Researcher: The target is rubredoxin from Actinomycetota: MKILIATEETQADPATELWVCEVCEDVYDPQLGDPDGGIPPGTAFQDIPDDWVCPVCGARKKEFRKLRPGEEYQDVSEDLVTGELG

The starting minibinder is: SKHLSPERRRMLTILITKLIRETRKLILAITSYVKRQGKATARQKEKLTELLSRMLRLFSNLKKVAPPKIIPKIRKEVTTTTIMVLKILAQN

Modeller: All structures and binding outcomes here are computational predictions, and none has been measured.

Researcher: Would R36E, Q44M and L58N in the binder hurt how it sticks to the target?

Modeller: Yes, they're predicted to hurt, and no reliable binding pose emerges. In the binder's second helix, Gln44 hydrogen-bonds to the backbone of target Val56, and Leu58 rests against target Ser77. Arg36 has no stable contact. Methionine cannot replace that hydrogen bond, which may contribute. The starting design remains the template.

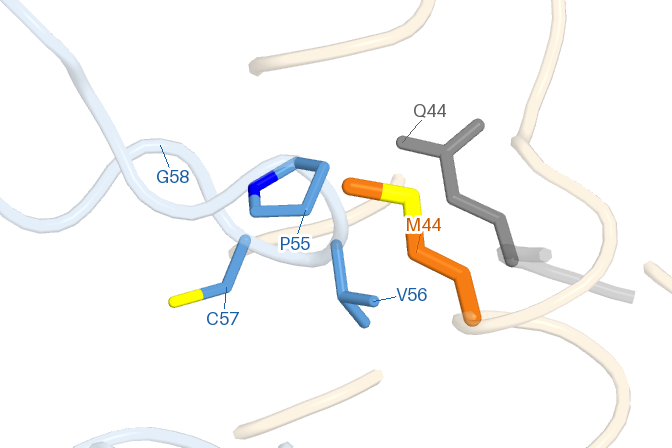
Q44M overlaid on the template's pose near target Pro55 to Gly58, with the old side chain gray, the new one orange and target residues blue. These views use one predicted model apiece and draw its polar contacts as dashes; the description keeps to bonds found in a majority of the models.

Researcher: What happens to affinity with S1A, Q44R and N61E?

Modeller: Predicted affinity falls, and the pose is uncertain. Binder Ser1 has no lasting contact, while Asn61 lies against target Val81. Arginine may be too long for Gln44's bond, and Glu61 would add negative charge near an acidic target helix. Either could matter.

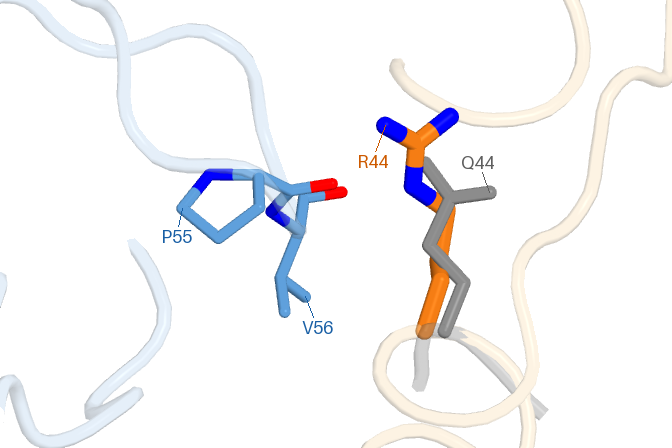
Q44R overlaid on the template's pose beside target Pro55 and Val56.

Researcher: Do I30S and K47H make the association less stable?

Modeller: Yes, it's modelled as less stable, with no convincing pose. Ile30, in the binder's first helix, covers target Cys24 and Val56, while Lys47 hydrogen-bonds to the backbone of target Glu25. Serine offers less nonpolar surface, and histidine lacks lysine's reach and dependable charge.

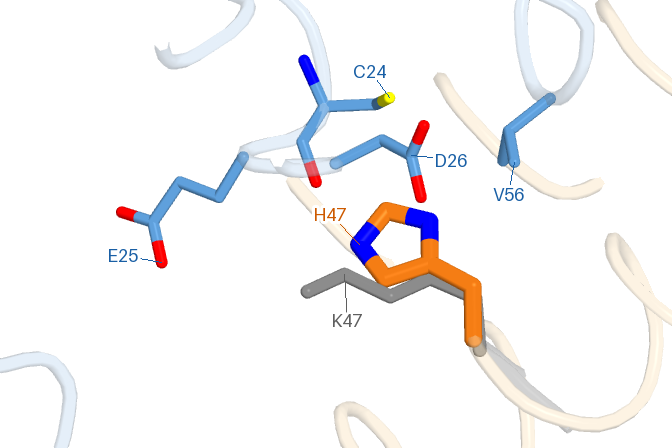
K47H overlaid on the template's pose near target Glu25, Asp26 and Val56.

Researcher: Tell me whether L12R, I30W and R43H affect binding.

Modeller: They seem to: predicted binding weakens and the pose becomes unreliable. Binder Arg43 forms a salt bridge with target Asp26 and a hydrogen bond to the Val27 backbone, and histidine is unlikely to manage both. Tryptophan may also crowd Ile30's spot. Binder Leu12 only grazes target Leu80.

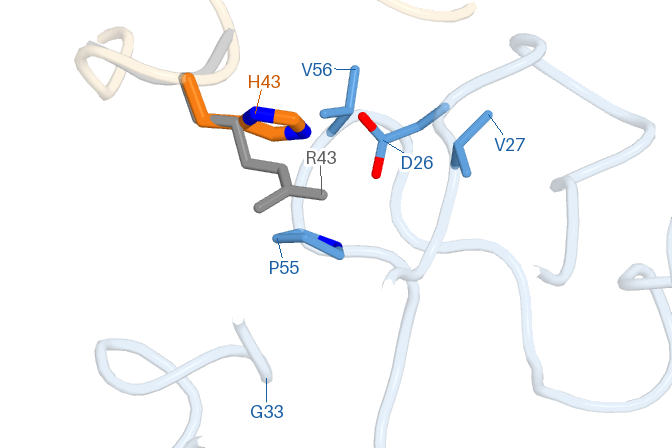
R43H overlaid on the template's pose near target Asp26, Val27, Pro55 and Val56.

Researcher: Give me a call on R8V with Q44G: keep, cut, or indifferent?

Modeller: Cut; computed binding worsens, without a dependable pose. Binder Arg8 has no regular partner, so suspicion falls on Gly44, which removes the side chain that meets target Val56 and could loosen the helix.

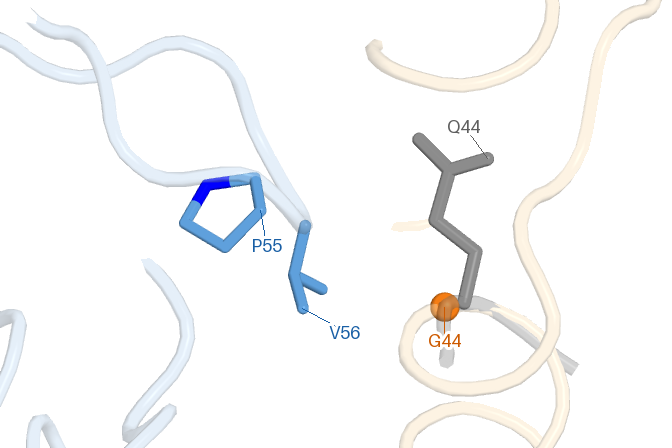
Q44G overlaid on the template's pose beside target Pro55 and Val56.

Researcher: Is the E50S, K73I mutant worth pursuing?

Modeller: Yes, it's predicted to bind far better, and it becomes the template. Binder Glu50 touches target Met1, whereas Ser50 holds no steady contact here. Position 73, in the binder's third helix, has none before or after. Removing a negative charge near an acidic target might help, but the contacts don't explain the gain.

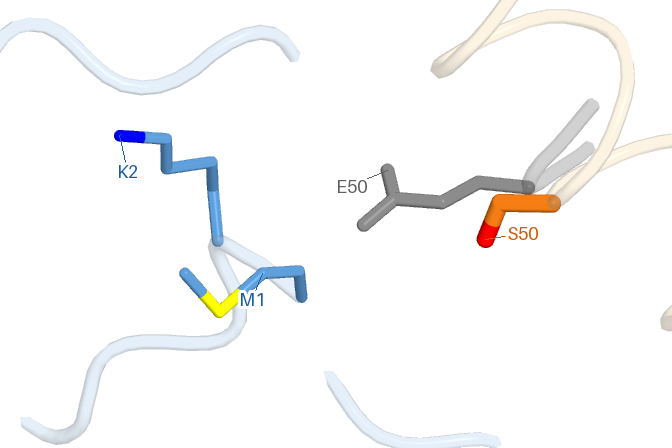
E50S beside target Met1 and Lys2.

Researcher: Would A29Y and L58T hurt binding?

Modeller: Yes, they're predicted to hurt badly, leaving no trustworthy pose. Binder Ala29 just brushes target Val23 and Cys57, where a tyrosine ring may not fit. Threonine is shorter than Leu58, the neighbor of target Ser77, and less suited to a helix.

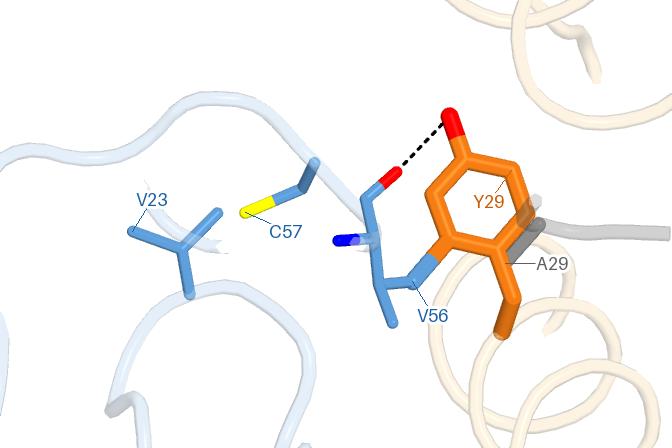
A29Y near target Val23, Val56 and Cys57.

Researcher: What happens to affinity with L15Q and K47R?

Modeller: Predicted affinity falls sharply. Binder Gln15 loses the leucine's contact with target Leu80. Arg47 still touches target Val56, but bonds to the backbone of Cys24 instead of Glu25. The pose shifts, and binder Asn61 leaves target Val81. Preserving the charge at 47 doesn't preserve the geometry in this mutant.

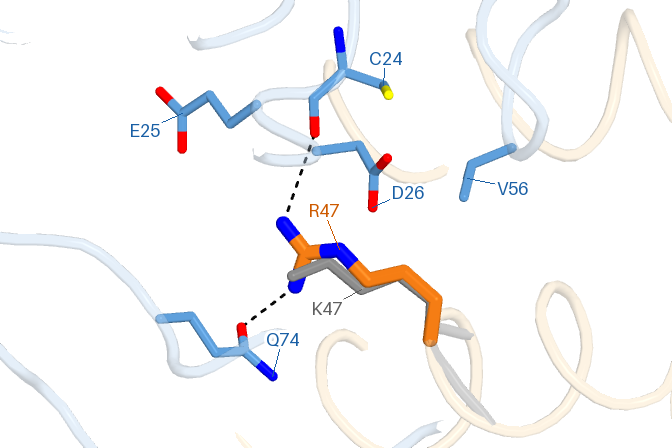
K47R near target Cys24, Glu25 and Val56, with the template overlaid on the mutant's pose.

Researcher: Do T31I and Q44N make the association less stable?

Modeller: Yes, much less stable in the model, with no clear pose. Binder Thr31 has no persistent contact. Asparagine keeps Gln44's amide but is one carbon shorter, so it may fall short of target Val56's backbone.

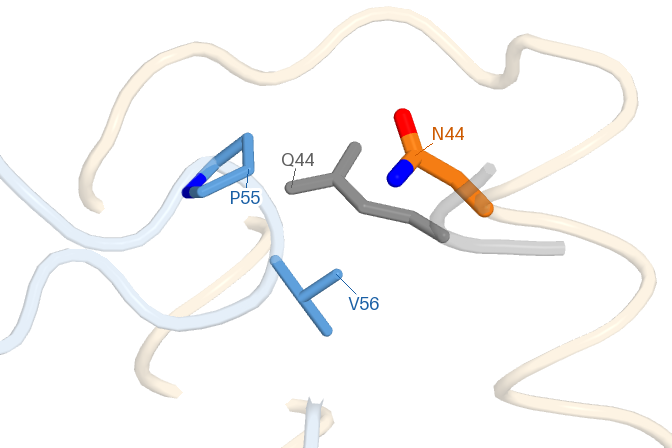
Q44N overlaid on the template's pose beside target Pro55 and Val56.

Researcher: Tell me whether L51Q and V65A affect binding.

Modeller: They seem to: predicted binding weakens greatly, and the pose is unresolved. Binder Leu51 skims target Cys24, and Val65 sits against target Leu85. Both mutations remove nonpolar surface, which may support the interface or the binder's own fold.

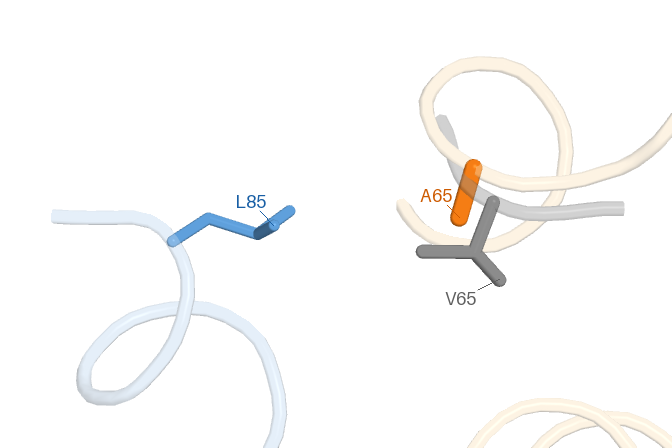
V65A overlaid on the template's pose beside target Leu85.

Researcher: Keep, cut, or indifferent on L26K with S53P?

Modeller: Keep; predicted binding improves, making this the template. Binder Lys26 retains the leucine's packing against target Cys24 and Glu25, and adds a salt bridge to Glu25. A nonpolar stem with a charged tip plausibly suits that spot. Binder position 53 has no stable contact either way, though proline could bend its helix, so the credit isn't certain.

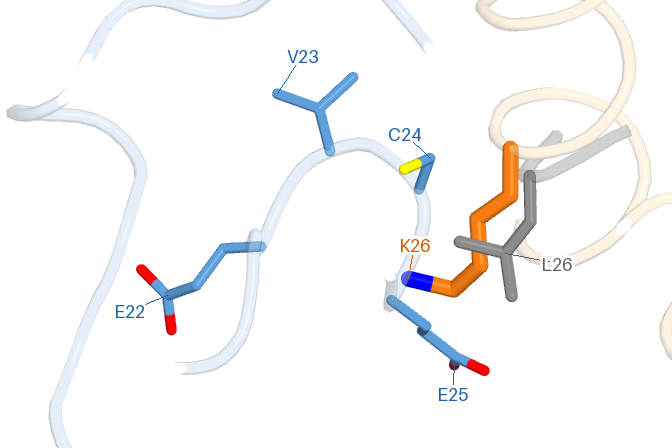
L26K beside target Glu22 to Glu25.

Researcher: Is the K26Y, I30A, E46G mutant worth pursuing?

Modeller: No, it's expected to bind far worse. Binder Tyr26 touches target Val23, Cys24 and Glu25 but loses the salt bridge. Ala30 scarcely reaches target Val56 and Cys57, Gly46 gives up most of the glutamate's contact with target Val76, and the pose shifts. Lost charge pairing and thinner packing probably combine.

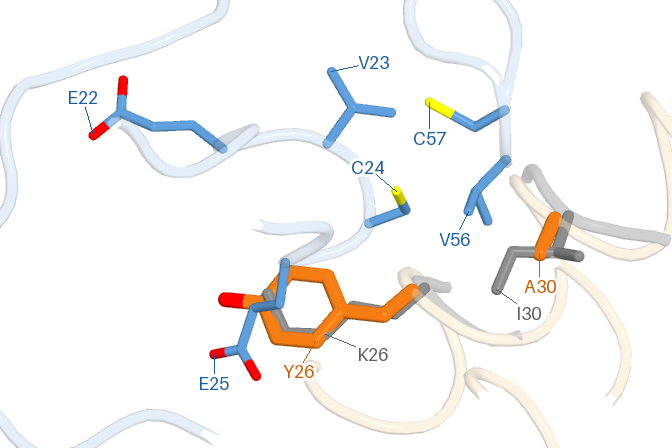
K26Y and I30A near target Val23, Cys24, Glu25 and Val56.

Researcher: Would E46K and S50E hurt binding?

Modeller: No, the prediction shows no real effect, so the template stays. Binder Lys46 loses contact with target Val76. In this template Ser50 touches target Met1 and hydrogen-bonds to Gln74, and Glu50 does neither. Those contacts may be dispensable, or the opposing charge changes may offset each other.

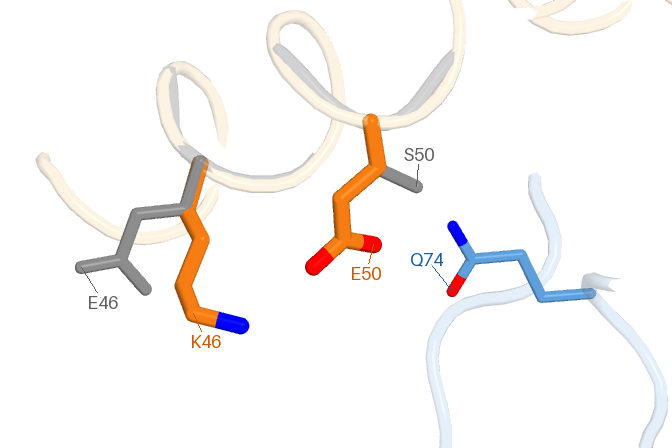
S50E and E46K near target Gln74, with the template overlaid on the mutant's pose.

Researcher: What happens to affinity with K26R, S50E and S60P?

Modeller: Predicted affinity falls. Binder Arg26 keeps the salt bridge to target Glu25, while Glu50 touches target Met1 but loses the Gln74 bond. Binder Leu12 and Lys47 even gain contacts with target Glu84 and Asp26, respectively. Pro60 has no steady contact but might strain the second helix; the contacts alone don't settle the cause.

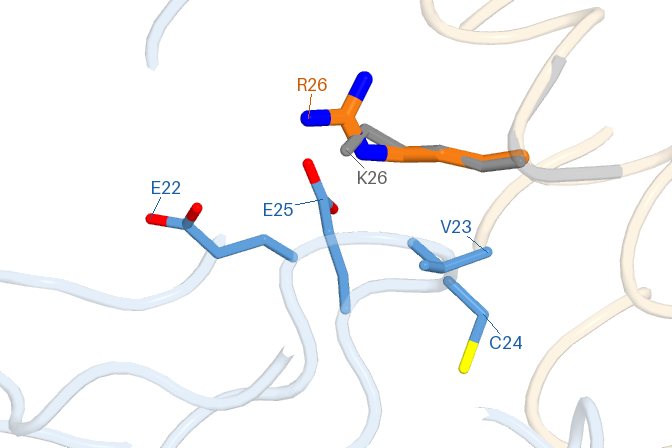
K26R beside target Glu22 to Glu25, with the template overlaid on the mutant's pose.

Researcher: Do A42K, E46K and K69Y make the association less stable?

Modeller: No, it's modelled as more stable, and this becomes the template. The pose shifts, and binder position 46 trades packing against target Val76 for a faint touch on Met1. Binder positions 42 and 69 have no lasting contacts before or after. Extra positive charge may suit the acidic target, but no new bond at these positions explains the gain.

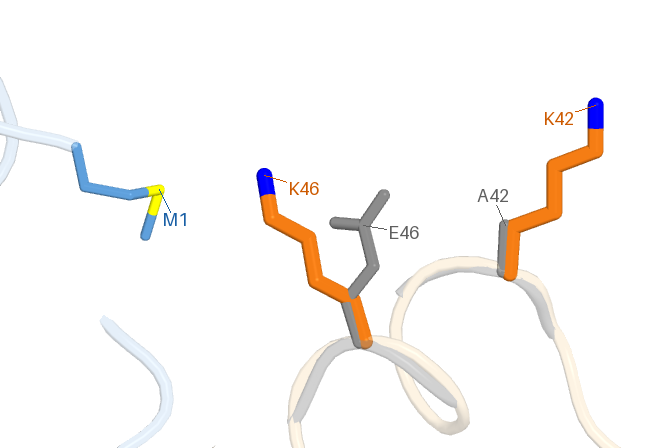
E46K and A42K near target Met1, with the template overlaid on the mutant's pose.

Researcher: Tell me whether L4V and K47Y affect binding.

Modeller: They seem to: predicted binding weakens. Binder Tyr47 touches more of the target and hydrogen-bonds to Asp26 and the Val27 backbone, while binder Ser50 gains a bond to target Gln74. However, the lysine's charge and its bond to target Glu25's backbone are gone, binder Arg43 leaves target Pro55, and Val4 loses a slight contact with target Val81. The added contacts apparently don't compensate.

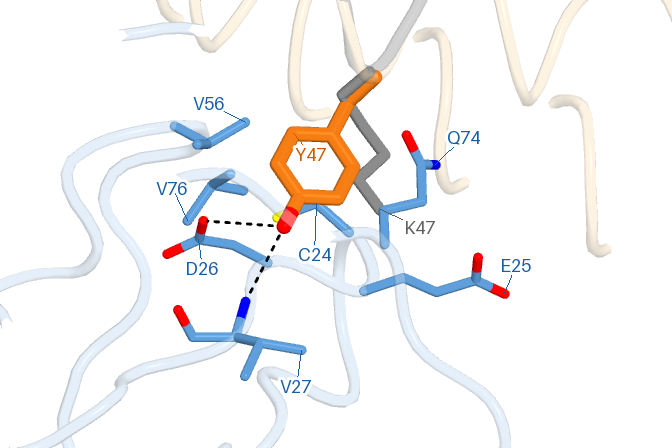
K47Y near target Glu25, Asp26, Val27 and Val56, with the template overlaid on the mutant's pose.

Researcher: Which design is best overall?

Modeller: The template carrying L26K, A42K, E46K, E50S, S53P, K69Y and K73I. It has a confidently modelled interface and is predicted to bind far better than the start.

Its sequence is: SKHLSPERRRMLTILITKLIRETRKKILAITSYVKRQGKATKRQKKKLTSLLPRMLRLFSNLKKVAPPYIIPIIRKEVTTTTIMVLKILAQN

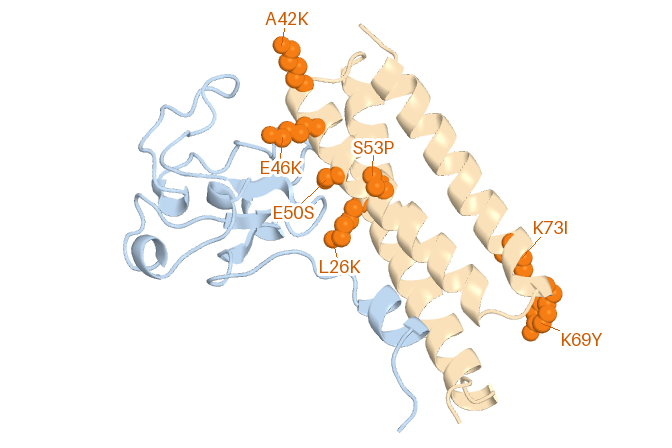
The final complex, with the target pale blue, the binder pale orange and side chains that differ from the start as orange spheres.

Researcher: What does this target want from a binder?

Modeller: The predictions favor nonpolar cover on its cysteine-bearing loops, from binder Ile30 and Tyr33 around target Cys24, Val56 and Cys57. They also favor long polar side chains that reach the backbone: binder Gln44 to target Val56, Lys47 to Glu25, and Arg43 to Val27.

Positive side chains meet the target's acids: binder Lys26 and Arg54 pair with Glu25, Arg43 with Asp26, Arg57 with Asp75, and Lys64 with Glu78. Along the target's short helix, binder Leu12, Ile16 and Val65 supply nonpolar packing, and Asn61 supplies hydrogen bonds.

The predictions argue against replacing binder Ile30, Gln44 or Lys47, even with close relatives, and against trading a well-placed charge for an aromatic ring. Every mutant combines mutations, so these preferences for single positions remain inferences.